# Fitting an antibody to a BrnT family toxin

The target is a bacterial toxin of the BrnT family, and the binder is an antibody Fv.

Target sequence: MEKITRFEWDARNVGHIARHGVRPEETEEAFFGGPLFRRARKSLKAVFGRTDAGRYLFVVFVVKPGGVVRVVTARDMTAAERRYYRRDKEGLRDAEERVAGV

Starting design: VH: QVQLVQSGAEVKKPGASVKVSCRASGYTFTRYNIHWVRQAPGQGLEWMGWSIAFYGNTNYTQKFQGRVTLTTDTSINTAYMELSRLRPDDTAVYYCARFQKMLSSAGGFGPWGQGTLVTVSS VL: QSVLTQPPSASGSPGQSVTISCTGTSNDVGYGFPFSWYQHHPGKAPKLMIYEVSKRPSGVPDRFSGSKSGNTASLTVSGLQAEDEADYYCNSYANDNHFVFGGGTKLTVL

The site combines an N-terminal stretch of the target, Lys3 to Phe7, with a hydrophobic patch around Phe32 on a helix. Target Lys3, Arg6 and Asp52 supply charge. Binder residues are marked VH or VL, and numbering runs sequentially along each chain.

Every binding verdict here rests on predicted structures, so poses and outcomes alike are computed, not measured. Each round modifies the incumbent, the best design so far, and its substitutions carry forward only if the variant takes over.

## Round 1

VH p.Arg31Gln, VH p.Asn57Tyr and VL p.Tyr93Asp alter three contact points. VH Arg31 touches target Phe32 and pairs with Asp52, VH Asn57 hydrogen-bonds to the target's Ile4 backbone, and VL Tyr93 bonds to target Arg6.

Predicted affinity for the target: worsened. No reliable pose emerges. Losing the salt bridge or crowding VH position 57 could be responsible.

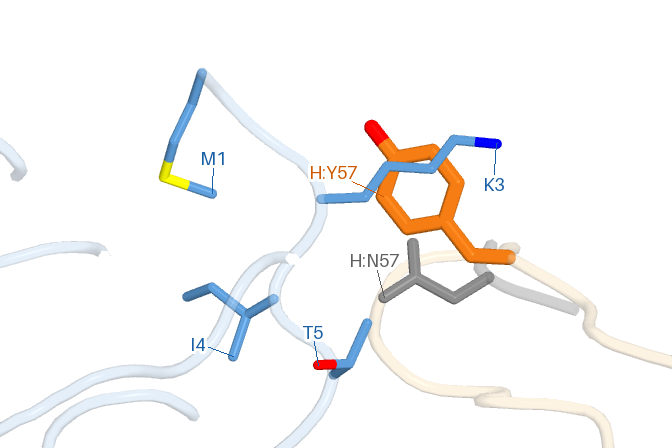
VH p.Asn57Tyr is overlaid on the earlier pose, with the old side chain gray, the new one orange and target Met1, Lys3, Ile4 and Thr5 blue. Only one of the repeated predictions is pictured each time, with dashes for its possible hydrogen bonds; the text follows the consensus of the predictions, so the two can differ.

## Round 2

VH p.Ile52Leu, p.Gly107Ala and p.Gly110Asp accompany VL p.Tyr93Glu. VH Ile52 rests against target Phe32 and VL Tyr93 against target Arg6, while neither glycine makes a lasting contact.

The variant is predicted to bind less strongly than the incumbent. Its placement is uncertain. Glycine allows unusual backbone angles, so replacing two may distort CDR-H3.

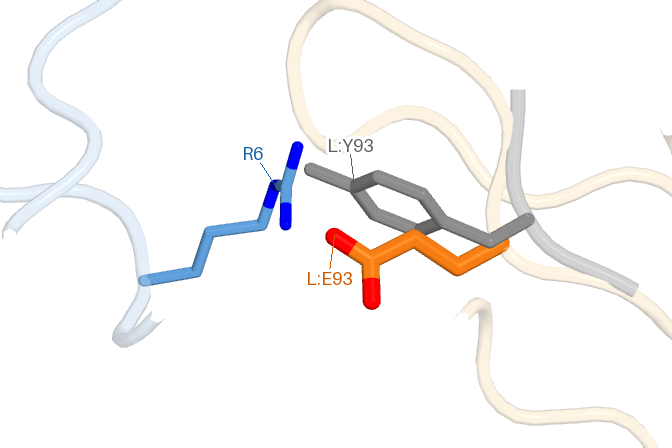
VL p.Tyr93Glu is overlaid on the earlier pose beside target Arg6.

## Round 3

VH p.Ile52Leu and VL p.Tyr93Glu return, now with VH p.Asn33Gln and VL p.Asp96Asn, at two positions with no regular hold on the target.

Swapping these in yields a stronger predicted binder, which becomes the incumbent. VL Glu93 forms a salt bridge with target Arg6, and the longer VH Gln33 reaches the backbone of target Thr5. VH Leu103 also gains contact with Arg6, although VH position 52 leaves Phe32 and VL Asn97 loses a bond to target Gly66.

The new polar contacts plausibly drive the gain. The two repeated substitutions are acceptable in this setting, which casts suspicion on round 2's glycine replacements.

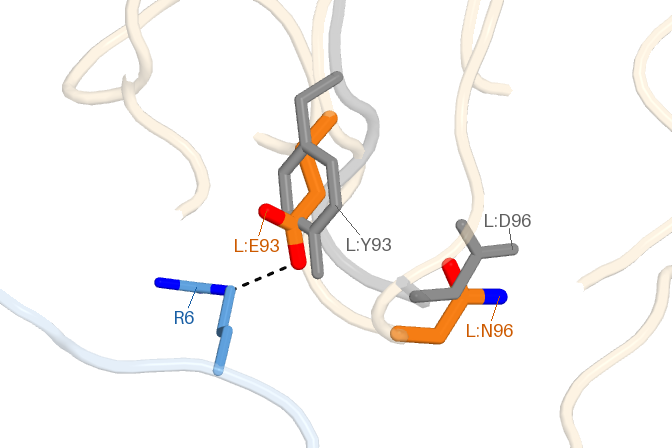
VL p.Tyr93Glu and p.Asp96Asn appear with target Arg6.

## Round 4

This round combines VH p.Arg31Trp, p.Leu103Arg and p.Ser105Asn with VL p.Phe33Trp. VH Leu103 nestles among target Thr5, Arg6, Phe7 and Phe32, and VH Arg31 pairs with Asp52. VL Phe33 leans on target Arg6, which VH Ser105 only grazes.

Computed affinity: much worsened. The variant finds no convincing pose. Arginine at VH 103 would put positive charge in a partly hydrophobic spot beside target Arg6, one likely problem among several.

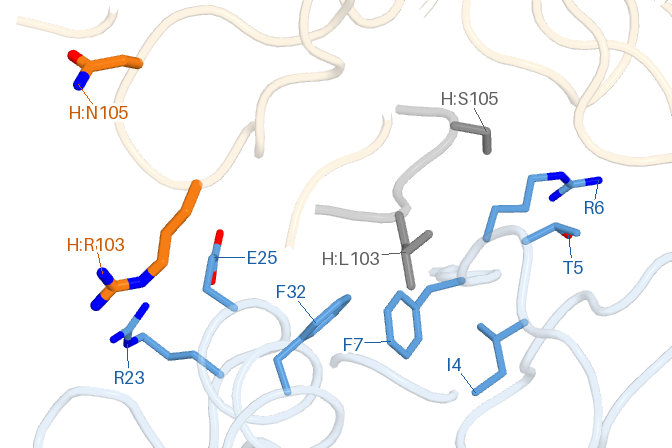
VH p.Leu103Arg and p.Ser105Asn are overlaid on the earlier pose, near target residues including Arg6, Phe7 and Phe32.

## Round 5

VH p.Asn57Ile and p.Leu103His replace the amide that bonds to target Ile4 and the leucine that touches both Phe7 and Phe32.

This variant is expected to bind far less strongly than the incumbent. Its contacts cannot be read reliably, but isoleucine is branched and nonpolar where asparagine is polar, and histidine may be a poor substitute for leucine's greasy surface.

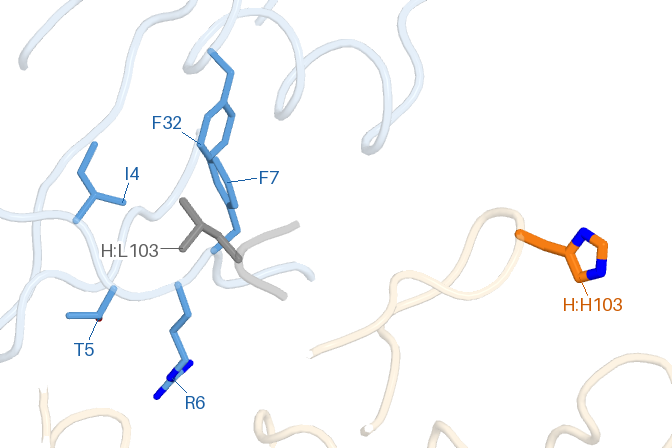
VH p.Leu103His is overlaid on the earlier pose among target Ile4 to Phe7 and Phe32.

## Round 6

VH p.Thr58Asp and p.Ala106Gly change residues in CDR-H2 and CDR-H3, neither of which consistently touches the target.

The swap leaves a stronger binder in the prediction, and both substitutions stay. Neither new residue makes a stable contact, but VH Ser104 gains a hydrogen bond to target Glu28. Glycine may let CDR-H3 settle differently, though the contacts do not show which substitution matters.

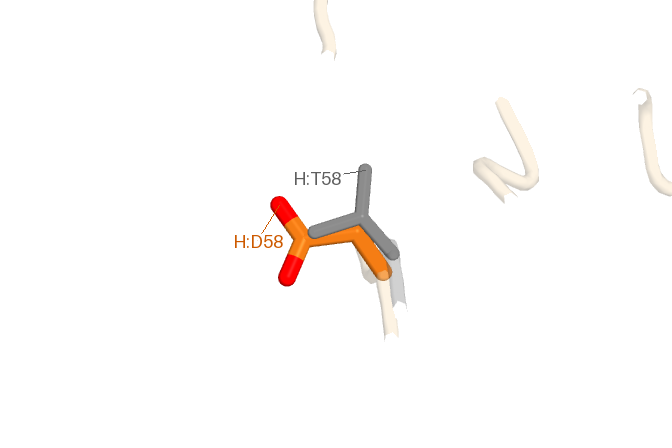
VH p.Thr58Asp is shown with no target residue close enough to draw.

## Round 7

VH p.Tyr55Phe and p.Met102Arg come with VL p.Phe99Leu. VH Tyr55 lies against target Ile4, Phe32 and Phe37 and hydrogen-bonds to the Phe31 backbone. VH Met102 touches target Glu29 and Phe32, while VL Phe99 has no regular partner.

Modelled affinity: worsened. Without the hydroxyl, VH Phe55 loses the backbone bond, and its Ile4 contact goes too. VH Arg102 gains a salt bridge to target Asp52, and VL Asn97 trades packing against Thr5 for bonds to Arg6 and Gly66. These gains apparently fail to cover the losses.

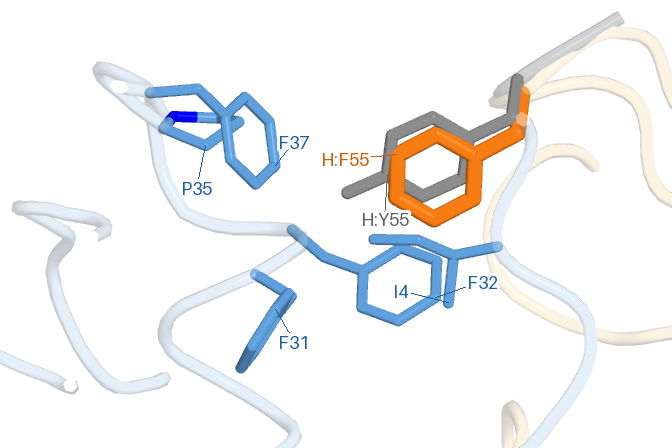
VH p.Tyr55Phe appears with target Ile4, Phe31, Phe32, Phe37 and Pro35.

## Round 8

VH p.Phe54Leu joins VH p.Tyr55Phe. The original rings both cover target Phe32, with VH Phe54 also meeting Pro35.

Binding is predicted to be far weaker than the incumbent's, and no dependable pose results. The drop exceeds round 7's, suggesting that the flat ring at VH 54 matters too, although the accompanying substitutions differ.

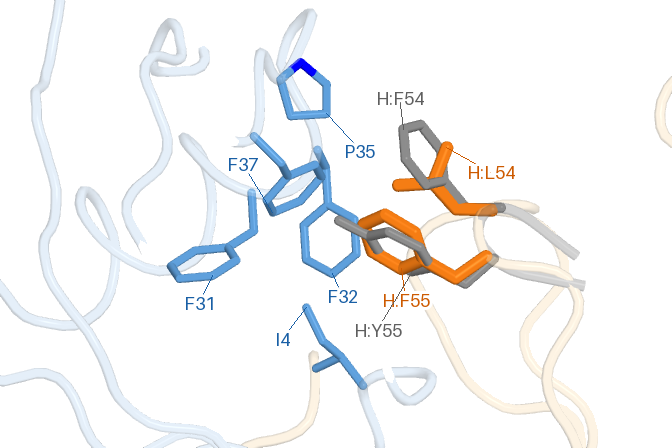
VH p.Phe54Leu and p.Tyr55Phe appear with target Ile4, Phe31, Phe32, Pro35 and Phe37.

## Round 9

VH p.Leu52Trp and p.Gly56Ile enlarge two CDR-H2 residues. The leucine just brushes target Ile4, and the glycine has no persistent contact.

Swapping them in gives a much weaker predicted binder. With its placement unresolved, a reasonable guess is that the bulk deforms the loop carrying VH Phe54 and Tyr55.

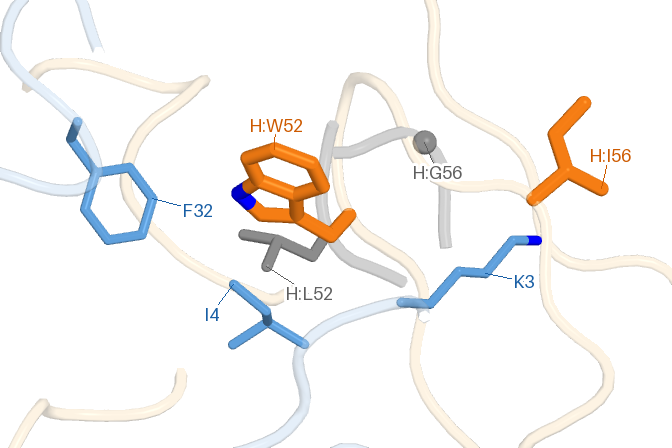
VH p.Leu52Trp and p.Gly56Ile are overlaid on the earlier pose near target Lys3, Ile4 and Phe32.

## Round 10

VH p.Gly56Ser and p.Asn57Gly shift the glycine one place along. Of the original pair, only VH Asn57 engages the target, at Lys3 and the Ile4 backbone.

Expected affinity: sharply worsened. There is no trustworthy pose to inspect. The loop may need glycine specifically at VH 56 to turn, or may miss having a side chain at 57.

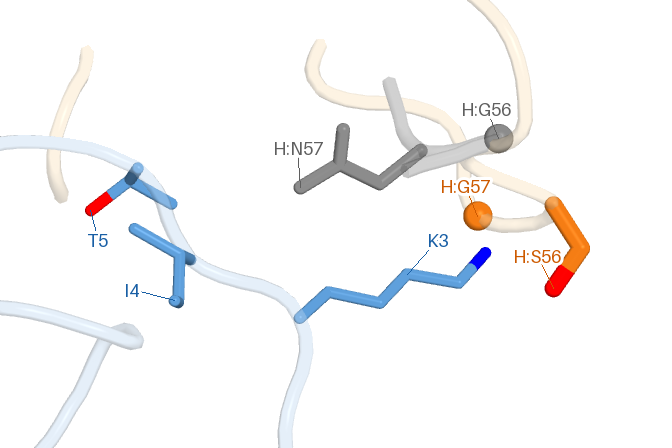
VH p.Gly56Ser and p.Asn57Gly are overlaid on the earlier pose beside target Lys3, Ile4 and Thr5.

## Round 11

The substitutions are VH p.Phe54His, p.Asn57Tyr and p.Ser104Glu. On the target, the phenylalanine covers Phe32 and Pro35, the asparagine meets Lys3 and Ile4, and the serine bonds to Glu28.

The variant is computed to bind far less strongly than the incumbent, with no settled pose. Glutamate could repel target Glu28, histidine could weaken hydrophobic packing, and tyrosine may again be too large.

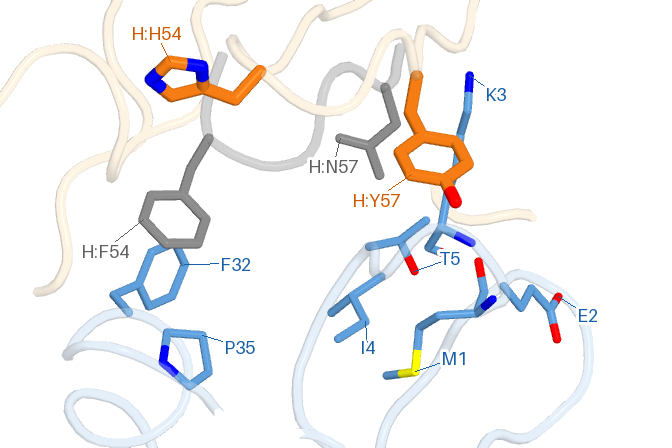
VH p.Asn57Tyr and p.Phe54His are overlaid on the earlier pose with target Met1 to Thr5, Phe32 and Pro35.

## Round 12

Next come VH p.Arg31Val, p.Gly56Glu and p.Leu103Phe. The arginine holds target Phe32 and Asp52, the glycine has no steady partner, and the leucine spans target Ile4 to Phe7 plus Phe32.

These swaps leave a far weaker binder in the model, and its position is unclear. Valine cannot form the salt bridge, glutamate may strain the turn, and phenylalanine, though hydrophobic, may not fit leucine's space.

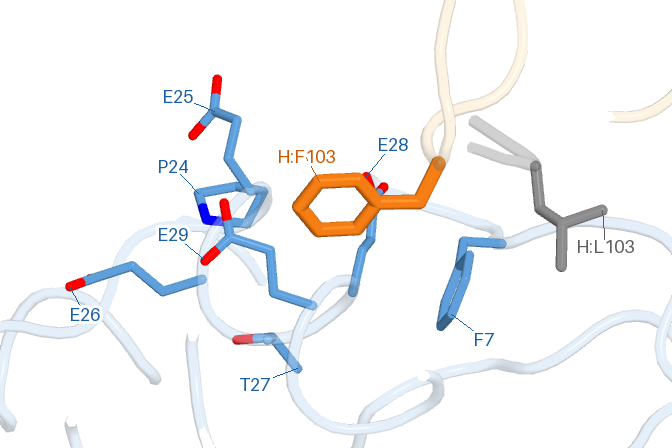
VH p.Leu103Phe is overlaid on the earlier pose with target Phe7 and Pro24 to Glu29.

## Round 13

VH p.Asn57Ser and p.Phe99Gly accompany VL p.Phe99Trp. VH Asn57 touches target Lys3 and bonds to the Ile4 backbone, while neither phenylalanine consistently reaches the target.

Predicted affinity: improved, and all three carry forward. VH Ser57 keeps the Lys3 contact without the Ile4 bond, and VH Asp58 gains a backbone hydrogen bond with Lys3. Meanwhile VH Leu103 loses its backbone bond to target Phe7, and VH Ser104 its bond to Glu28.

The contacts alone do not explain the gain. A small serine may let CDR-H2 sit better, or the aromatic changes may adjust how VH and VL pack together.

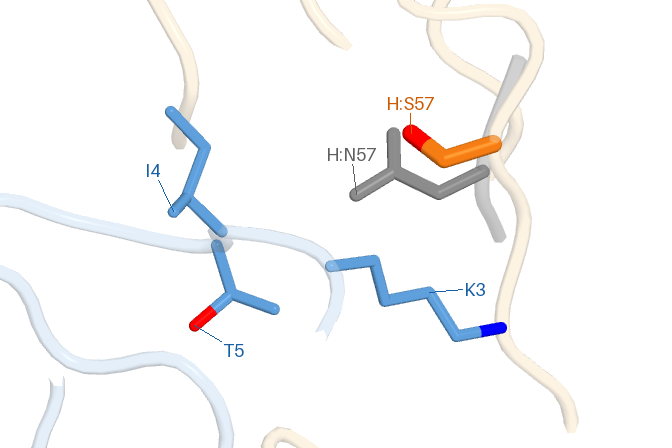
VH p.Asn57Ser appears beside target Lys3, Ile4 and Thr5.

## Round 14

VH p.Ser57Glu, VL p.Phe33Leu and VL p.Asn97His replace residues resting against target Lys3, Arg6 and Thr5, respectively.

The variant is predicted to bind much less strongly than the incumbent, and no clear pose forms. Glutamate may be too long for VH 57 despite the nearby positive charge, and the VL substitutions may spoil the fit around target Thr5 and Arg6.

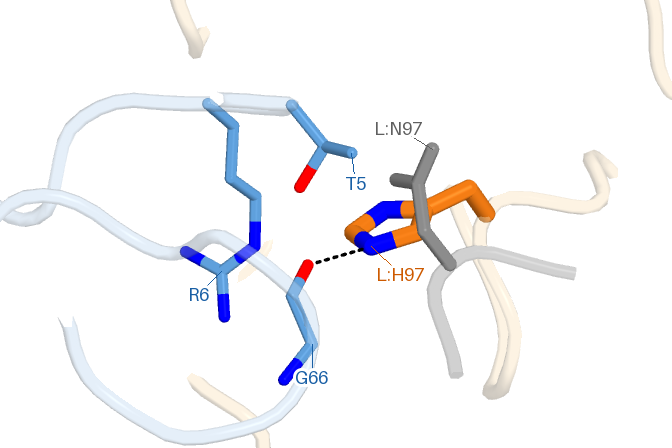
VL p.Asn97His appears with target Thr5, Arg6 and Gly66.

## Round 15

VH p.Gln33Asn and p.Gly106Ala restore starting residues, alongside VH p.Leu52Phe and p.Tyr55Phe. VH Gln33 now only skims target Thr5, and VH Leu52 and Gly106 lack stable contacts. VH Tyr55 still covers the hydrophobic patch and bonds to target Phe31.

Swapping in this set produces a far weaker predicted binder, with no reliable placement. The missing hydroxyl is again a suspect, as are bulk at VH 52 and the two reversions.

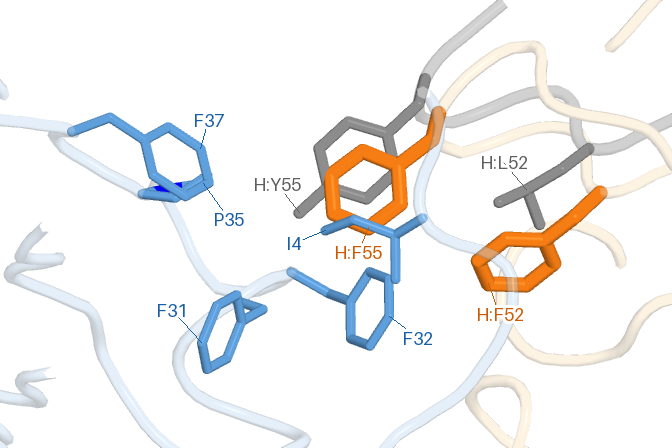
VH p.Tyr55Phe and p.Leu52Phe appear with target Ile4, Phe31, Phe32, Pro35 and Phe37.

## What this target wants

The best design comes from round 13 and is predicted to bind far better than the start. It carries VH p.Asn33Gln, p.Ile52Leu, p.Asn57Ser, p.Thr58Asp, p.Phe99Gly and p.Ala106Gly, plus VL p.Tyr93Glu, p.Asp96Asn and p.Phe99Trp.

Final design: VH: QVQLVQSGAEVKKPGASVKVSCRASGYTFTRYQIHWVRQAPGQGLEWMGWSLAFYGSDNYTQKFQGRVTLTTDTSINTAYMELSRLRPDDTAVYYCARGQKMLSSGGGFGPWGQGTLVTVSS VL: QSVLTQPPSASGSPGQSVTISCTGTSNDVGYGFPFSWYQHHPGKAPKLMIYEVSKRPSGVPDRFSGSKSGNTASLTVSGLQAEDEADYYCNSEANNNHWVFGGGTKLTVL

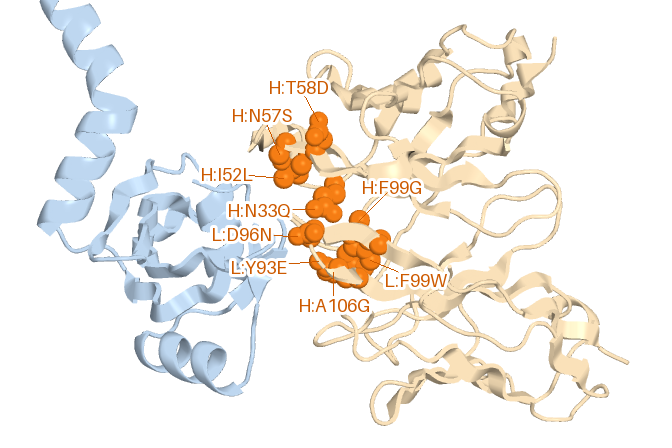
The final complex shows the target in pale blue and the binder in pale orange, with side chains that differ from the start as orange spheres.

The predictions favor a hydrophobic core around target Phe32: an aromatic VH Phe54, a VH Tyr55 whose hydroxyl reaches the Phe31 backbone, and nonpolar VH Met102 and Leu103. That leucine also links the core to the target's N-terminal stretch.

Around the core, they favor complementary charges. In the final model VH Arg31 pairs with target Asp52, VH Asp58 with target Lys3, and VL Glu93 with target Arg6. VL Phe33 and VH Ser104 also flank Arg6, while VL Asn97 rests on target Thr5. In CDR-H2, the better designs have an aliphatic residue at VH 52, glycine at 56 and a small polar side chain at 57.

Predicted binding falls in variants that remove the VH Tyr55 hydroxyl, replace VH Arg31, Phe54, Gly56 or Leu103, or enlarge VH 52 or 57. Every round changes several residues at once, so these are patterns to avoid rather than isolated effects.